Side-chain replacements in a nanobody against a Pseudomonas DUF3077 protein

The target was a DUF3077 domain-containing protein from Pseudomonas, with this sequence: MNISIDTPRYLPLKSSAGLPGVLFINANASPEALHEAAEHRMRTAANLLETLCCLNFSHGDVKDIPHIIEVLYVLTQDGCDLLEAAKWRVAAEAQPGH

The starting design was a nanobody (VHH): EVQLLESGGGEVQPGGSLRLSCAASGFTFKTYSESWYRQAPGKQREWVSEIFDNGLILYAESVKGRFTISRDNAKNTLYLQMSSLRAEDTAVYYCAKRTKDSSGDPLVHWGQGTLVTVKP

Backbone model:
């Protein structure tokens, strides 16, 4: 059975923590689109980490560390949420166990 | 193994009301959400409404203000109160329950469906 992609099913993002959630994933987007969005977030986080590994912190500002951590959290948490949504999306179209 | 059984479908005049029920039986470790979908003839199955384990309730735009989802935990039953029904609401209505299997993999359980017909 195929689920219509024209009727969105919204899932809240954990990184936004809002009540009720303000930012949502369209969980009825194709699994391919959800994976691509997740990959982008994870690749962006990995690129930031690679840059940070190459930086010289001899005059670095320790107060910037919480800001970097928050960005990494948002990117990686959103990536995980998107991957989870993709898994549920595939499961919703799977045939029943008979 | 979870079994879902919808009931409450039937024929109704435009502007009328119906209440659908989805009785769940069987064991699951955890329910992540419960939802209603519908499928009109010749169309793909579309999401209608959902209630999540944290109490969040969401509706498709086409049914907002007309449909109300609710759950009775003591009866292990999901409800969809439909009002101000229109011809375009004619469809087979399915309930779905999102869980995980023993390996932690996502699993969606589907009911058999109940037909709602809104007469022209």
């Amino acid at each position: 059975m195929n689920i219509s992609i024209d009727t969105p099913r919204y899932l809240p993002l954990k990184s936004s923590a809002g009540l009720p959630g303000v930012l949502f994933i369209n969980a009825n987007a194709s699994p391919e689109a959800l994976h691509e969005a997740a990959e982008h977030r994870m690749r962006t986080a990995a690129n930031l980490l690679e840059t940070l590994c190459c930086l010289n912190f001899s005059h670095g500002d320790v107060k910037d560390i919480p800001h970097i951590i928050e960005v990494l959290y948002v990117l990686t948490q959103d990536g995980c949420d998107l991957l989870e949504a993709a898994k549920w999306r595939v499961a919703a179209e799977a045939q029943p166990g008979h | 193994e979870v079994q879902l059984l919808e009931s409450g479908g039937g024929e109704v005049q435009p502007g009328g009301s119906l209440r659908l029920s989805c009785a769940a039986s069987g064991f699951t470790f955890k329910t992540y959400s419960e939802s209603w979908y519908r499928q009109a003839p010749g169309k793909q199955r579309e999401w209608v409404s959902e209630i999540f384990d944290n109490g969040l309730i969401l509706y498709a735009e086409s049914v907002k203000g007309r449909f109300t989802i609710s759950r009775d935990n003591a009866k292990n039953t999901l409800y969809l109160q439909m009002s101000s029904l229109r011809a375009e609401d004619t469809a087979v209505y399915y309930c779905a329950k999102r869980t995980k299997d023993s390996s932690g993999d996502p699993l969606v359980h589907w009911g058999q469906g109940t037909l709602v017909t809104v007469k022209p």

All structures and binding outcomes here are predictions, with no experimental measurements behind them. Residues are numbered sequentially along each chain, not by an antibody scheme.

The nanobody sat across two parts of the target. Along the target's N-terminal stretch, framework residues Y37, Q44, R45, E46 and W47 followed a loop, while in CDR2, E50 formed a salt bridge with target R9, and F52, L56 and L58 lay against the strand from target Y10 to P12. On the target's C-terminal helix, W88 was surrounded by the binder's Y32 in CDR1 and R98, K100, P106 and V108 in CDR3. Framework W110 touched both parts. This was the first working design, the base for replacements until another bettered it.

The first design combined L56F, T99Y and K100R. L56 had touched target P12, T99 had grazed target W88, and K100 had rested on that tryptophan while pairing with target E84. Predicted affinity decreased sharply. No reliable pose emerged, so contacts could not explain the loss.

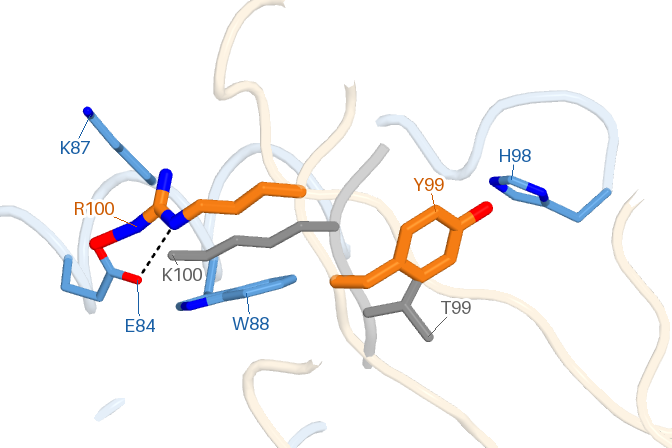
K100R and T99Y near target E84, K87, W88 and H98, with old side chains gray, new ones orange and target residues blue. In every panel, a dashed line is a polar contact in that particular model; only those that persist from model to model count as bonds in the text.

Next came E50W, R98D and L107Y. E50 had paired with target R9, R98 had lain against target R9 and W88, and L107 had brushed target W88 and A91. The design was predicted to bind far worse, and its placement was uncertain. Losing the E50 salt bridge may have contributed.

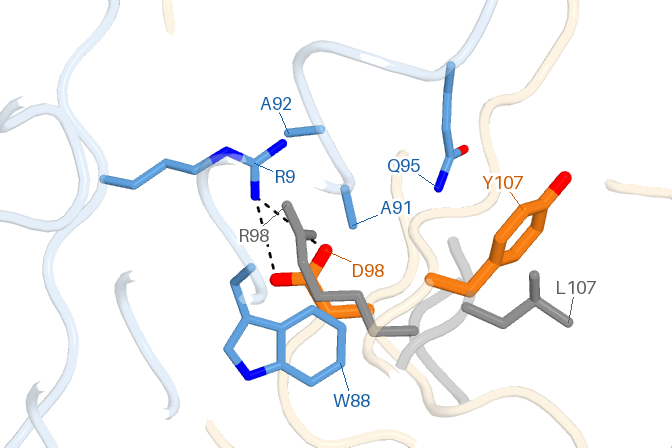
R98D and L107Y with target R9, W88, A91 and A92.

Y32L, R98Y and V108Y changed side chains that had all touched target W88. This combination came out behind in the prediction, without a dependable pose. Shrinking one neighbor of the tryptophan while enlarging another may have spoiled the fit around it.

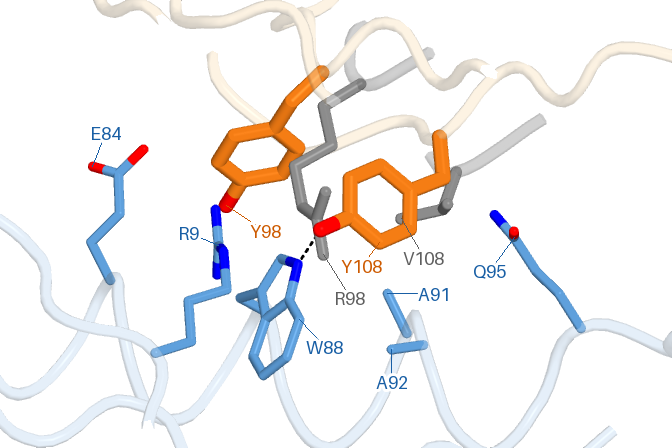
V108Y and R98Y beside target R9, W88, A91 and A92.

R98I, K100A and V108I replaced the CDR3 residues that had met target R9, E84 and A91, respectively, as well as W88. They were predicted to weaken binding greatly. The new contacts were uncertain, but alanine could not have kept the salt bridge to target E84, a plausible cost.

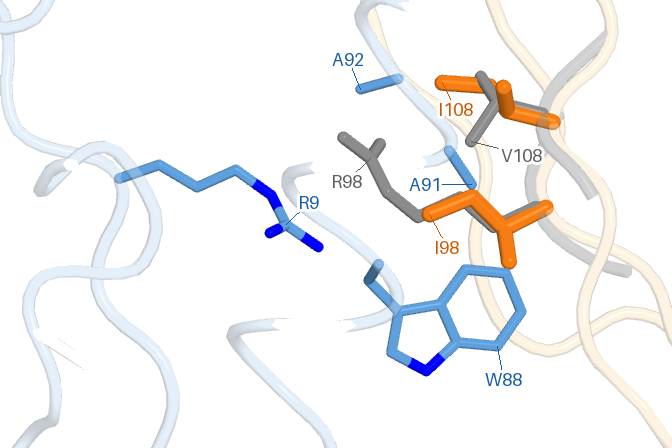
V108I and R98I laid onto the working design's pose, near target R9, W88, A91 and A92.

Another design carried T99K, L107V and V108D. T99 and L107 had only skimmed the helix, whereas V108 had nestled against target W88, A91 and A92. It came out far behind in the prediction and could not be placed reliably. Aspartate probably suited that nonpolar patch poorly, since burying a charge means stripping away its water.

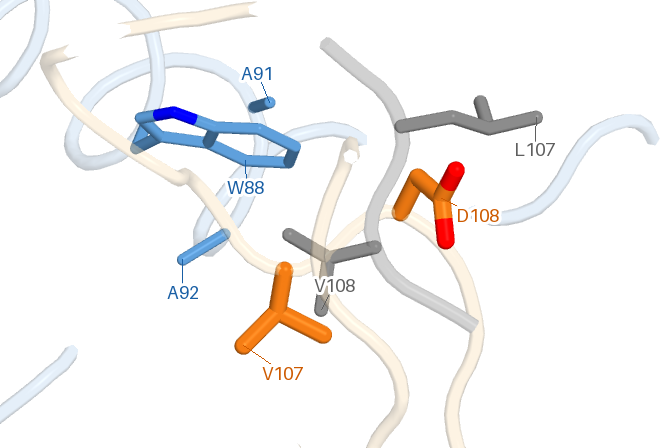
V108D and L107V overlaid on the working design's pose, with target W88, A91 and A92.

L56F, R98Y and K100R were then tried together. L56 had touched target P12, R98 had pressed against target W88 and the like-charged R9, and K100 had paired with target E84. This design was predicted to bind better and became the working design. F56 reached target P20 and F24, Y98 lay against target R9 and W88, and R100 kept the salt bridge. Y32 also gained contact with target L11, and T99 a backbone hydrogen bond to target W88. Tyrosine at 98 likely preserved packing while relieving charge repulsion, although no design isolated that replacement.

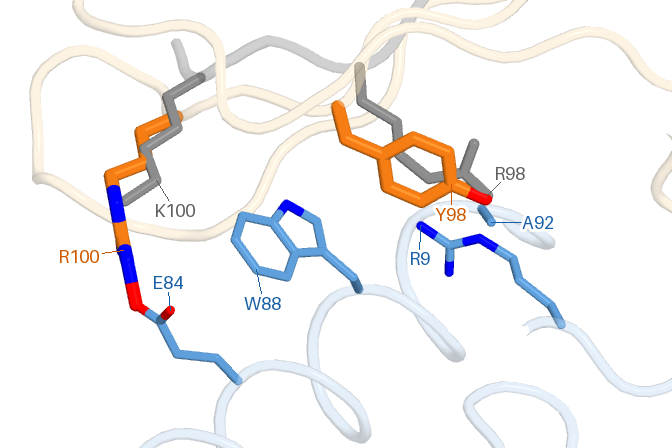
R98Y and K100R with target R9, E84, W88 and A92.

On this new base came F29D, L58N and R100K. F29 had made no lasting target contact, L58 had touched target Y10 and F24, and R100 had paired with target E84. Predicted affinity was essentially unchanged, so the working design stayed. D29 remained off the interface, N58 hydrogen-bonded to the backbone of target Y10, and K100 held the salt bridge. Gains and losses elsewhere, such as F56 trading target P20 for P12, may have balanced out.

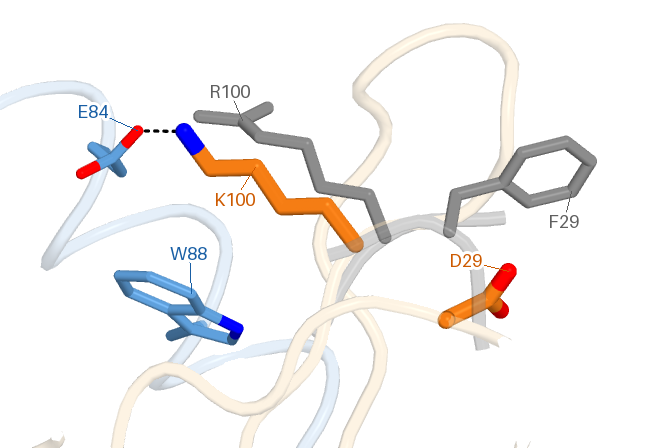
R100K and F29D, shown with target E84 and W88.

Y32Q, F52V and P106L altered both sides of the interface. Y32 had touched target L11 and W88, F52 target L11 and P12, and P106 target K87 and W88. The prediction put this design far behind, with no trustworthy pose. Removing the aromatic rings may have left target L11 poorly covered.

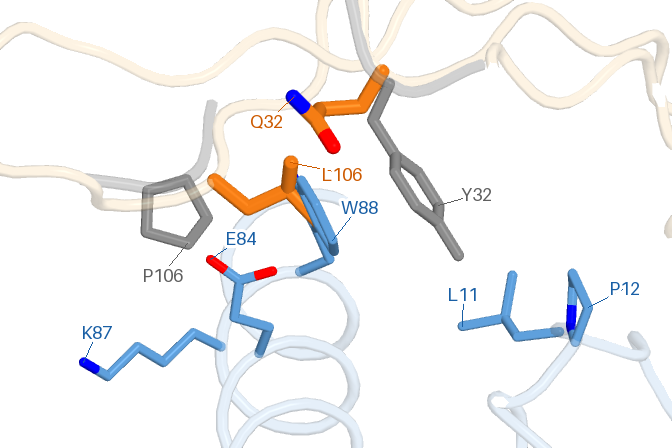
P106L and Y32Q laid onto the working design's pose, near target L11, P12, K87 and W88.

F56Y, Y98S and P106F followed. F56 had rested on target P20 and F24, Y98 on target R9 and W88, and P106 on target K87 and W88. Predicted affinity decreased steeply, and the binding geometry was unresolved. Serine was perhaps too small to stand in for tyrosine, and losing proline may have loosened CDR3.

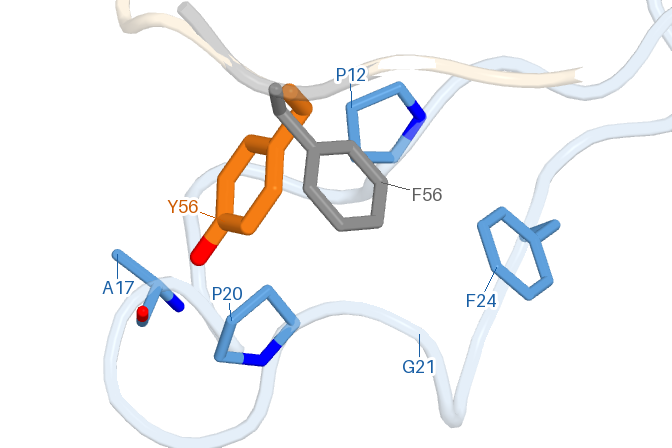
F56Y overlaid on the working design's pose, among target P12, P20, G21 and F24.

E50W, P106I and V108Y replaced the salt-bridge partner of target R9 and two compact residues that had sat on the target helix. The result was predicted to bind much worse. No pose was convincing, but the lost charge pair and the added bulk against the helix were both possible causes.

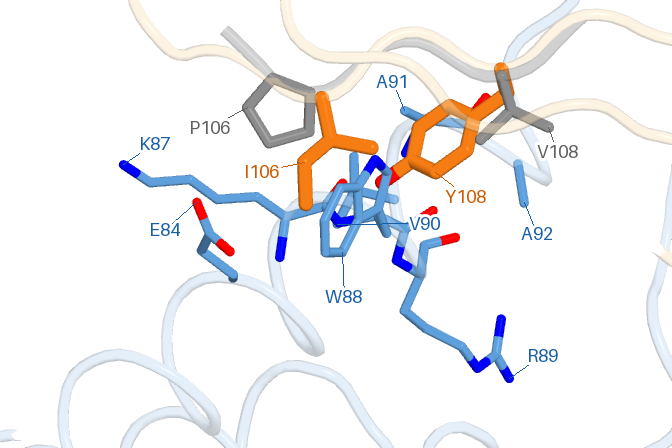
P106I and V108Y laid onto the working design's pose, along target K87, W88, A91 and A92.

The next design held Y32M, R100K and V108K. Y32 had spanned target L11 and W88, R100 had paired with target E84, and V108 had met target A91 and A92. These replacements were predicted to weaken binding severely, leaving no reliable pose. Lysine at 100 had been tolerated earlier, so suspicion fell more on the lost ring at 32 or the charge at 108.

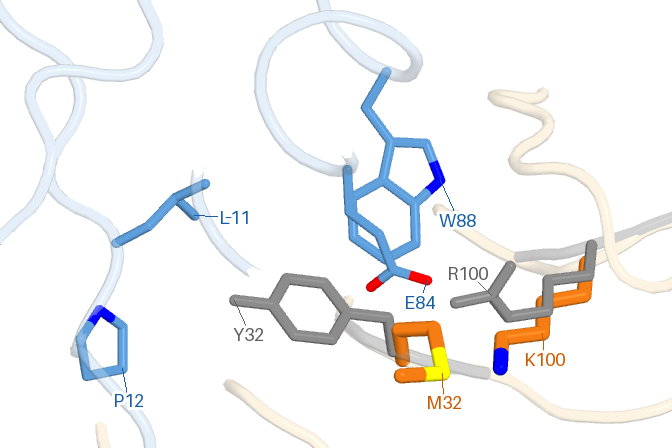
Y32M and R100K overlaid on the working design's pose, with target L11, P12, E84 and W88.

Y32R, Y98R and T99I changed both tyrosines flanking target W88 and the threonine linked to it by a backbone hydrogen bond. The design came out far behind in the prediction. Its placement was doubtful, but the arginines may have cost aromatic packing and restored repulsion with target R9.

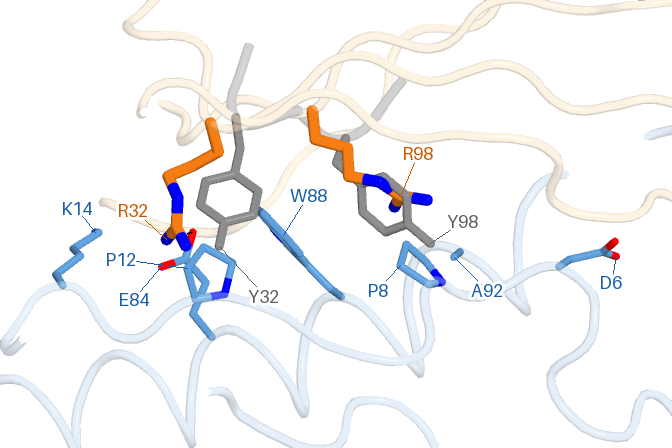
Y32R and Y98R with target D6, P8, P12, K14, E84 and W88.

Y32L, F56W and L107I put nonpolar residues where Y32 had touched target L11 and W88, F56 had met target P20 and F24, and L107 had grazed the helix. Predicted affinity decreased. Without a dependable pose, the result only suggested that shape mattered as well as hydrophobicity.

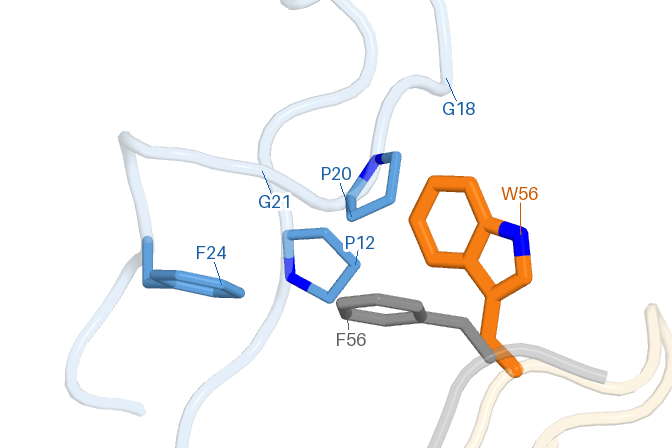
F56W near target P12, G18, P20, G21 and F24.

E34M, R100K and S103D came next. Neither E34 nor S103 had touched the target steadily, while R100 had paired with target E84. The design was predicted to bind far worse. It gave no reliable contacts to explain this, though an indirect effect on the shape of the binder's loops was possible.

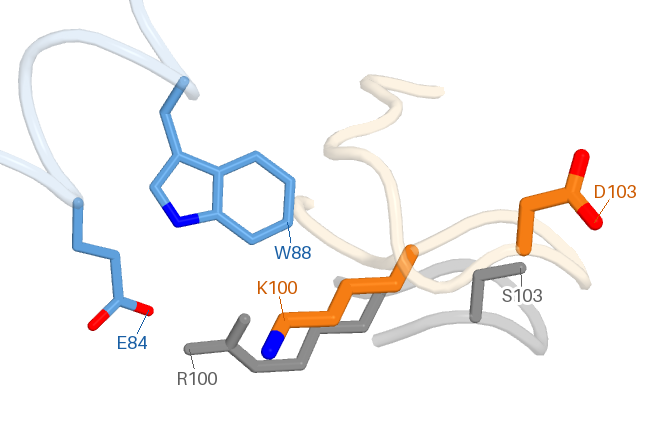
R100K and S103D with target E84 and W88.

F29D and L58N were then combined with T99Y. F29 had been off the interface, L58 had leaned on target Y10 and F24, and T99 had made a backbone hydrogen bond to target W88. Predicted affinity increased greatly, and this became the working design. D29 still made no steady contact, N58 only brushed target Y10, and Y99 kept the hydrogen bond. W47 gained packing with target T7 and P8, and Y98 with target A92, while Y32 lost target L11, F56 lost target P20, and E46 lost its hydrogen bond to target T7.

These shifts did not clearly explain so large a gain. F29D and L58N had been neutral alongside R100K, which pointed to Y99, the retained R100, or both. Yet that pair had also been in the first design, so any benefit probably depended on the surrounding residues.

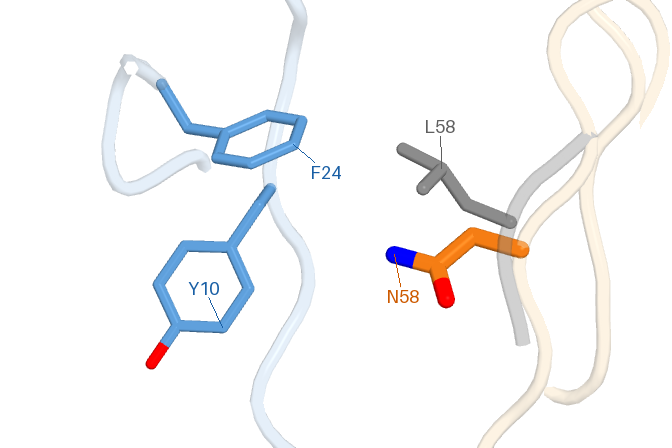
L58N beside target Y10 and F24.

From there, N58M, Y99V and R100K were tried. N58 had skimmed target Y10, Y99 had hydrogen-bonded to target W88, and R100 had lain against target E84 and W88. They were predicted to weaken binding substantially. M58 packed against target Y10 and F24, but V99 lacked the backbone hydrogen bond, and K100, though still paired with target E84, sat near target K14. Charge repulsion and a looser CDR3 may have outweighed the added packing.

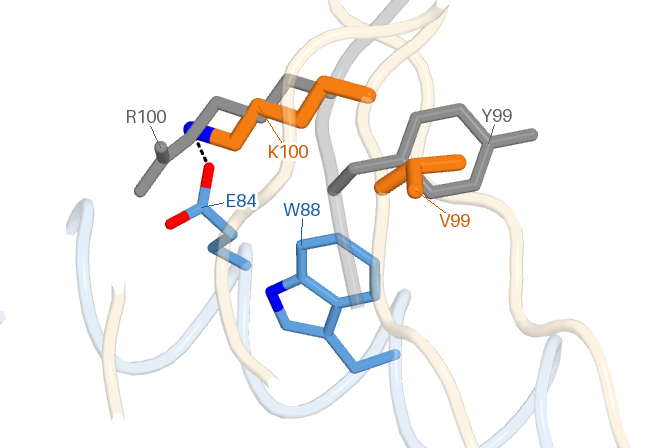
R100K and Y99V near target E84 and W88.

Y32L, F52Y and R100S replaced residues that had touched target W88, target L11 and P12, and target E84 and W88, respectively. The design fell far behind in the prediction, with no settled pose. Serine's inability to form the salt bridge was one likely cost, inseparable here from the aromatic changes.

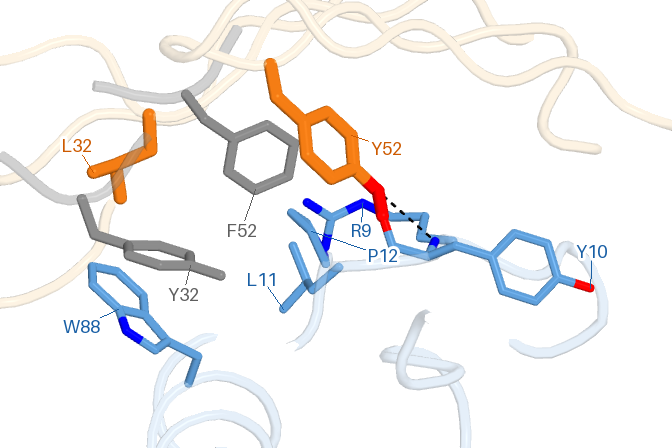
F52Y and Y32L with target R9, Y10, L11, P12 and W88.

Another design combined N54D, Y99T and L107Y. N54 had had no steady target partner, while Y99 and L107 had each made a backbone hydrogen bond to target W88. It was predicted to bind much worse. D54 stayed off the interface and T99 kept its bond, but Y107 only grazed the tryptophan. The side chains at 99 and 107 may therefore have mattered by positioning the CDR3 backbone.

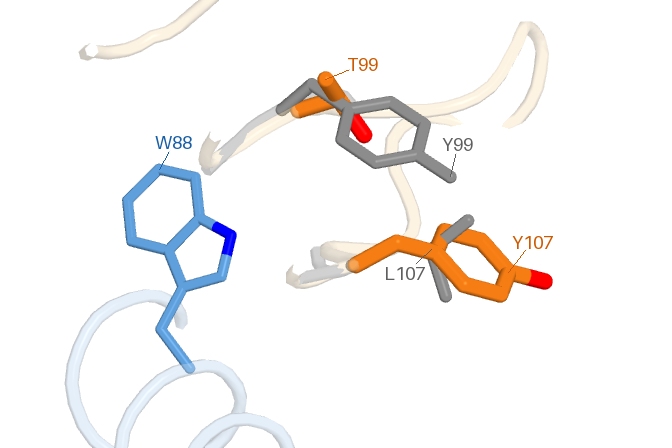
Y99T and L107Y around target W88.

The best design overall carried L56F, R98Y and K100R, followed by F29D, L58N and T99Y. It was predicted to bind far better than the start, with moderate confidence in its modelled interface. Its sequence was: EVQLLESGGGEVQPGGSLRLSCAASGFTDKTYSESWYRQAPGKQREWVSEIFDNGFINYAESVKGRFTISRDNAKNTLYLQMSSLRAEDTAVYYCAKYYRDSSGDPLVHWGQGTLVTVKP

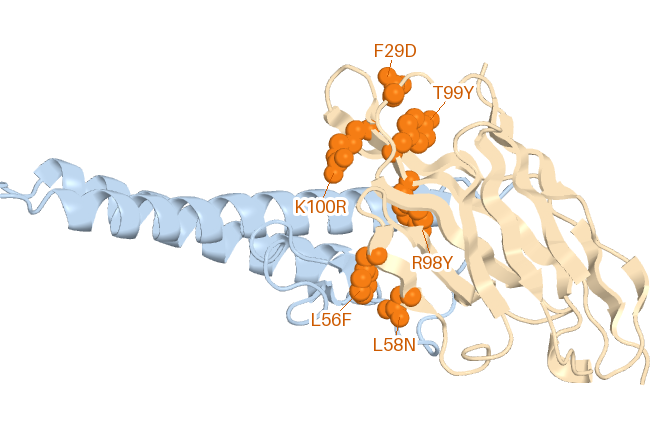
The whole final complex, with the target pale blue, the binder pale orange and side chains that differ from the start as orange spheres.

For this target, the predictions favored a binder that enclosed target W88 and the adjoining helix with aromatic Y32 and Y98 and compact, nonpolar P106 and V108, supported by backbone hydrogen bonds at Y99 and L107. They favored complementary charges: glutamate at 50 facing target R9, and a long basic residue at 100, arginine in the best design, facing target E84. Phenylalanines at 52 and 56 covered target L11, P12 and F24, while framework Q44, R45, W47 and W110, never varied, held the target's N-terminal stretch. Close packing at binder position 58 appeared dispensable.

The predictions disfavored designs that removed either salt bridge, put charge or extra bulk at 108, or replaced Y32, F52, P106 or L107, even conservatively. They also leaned toward a neutral ring at 98 over a positive charge beside target R9. Because replacements always came in groups, each preference for a single position remained an inference.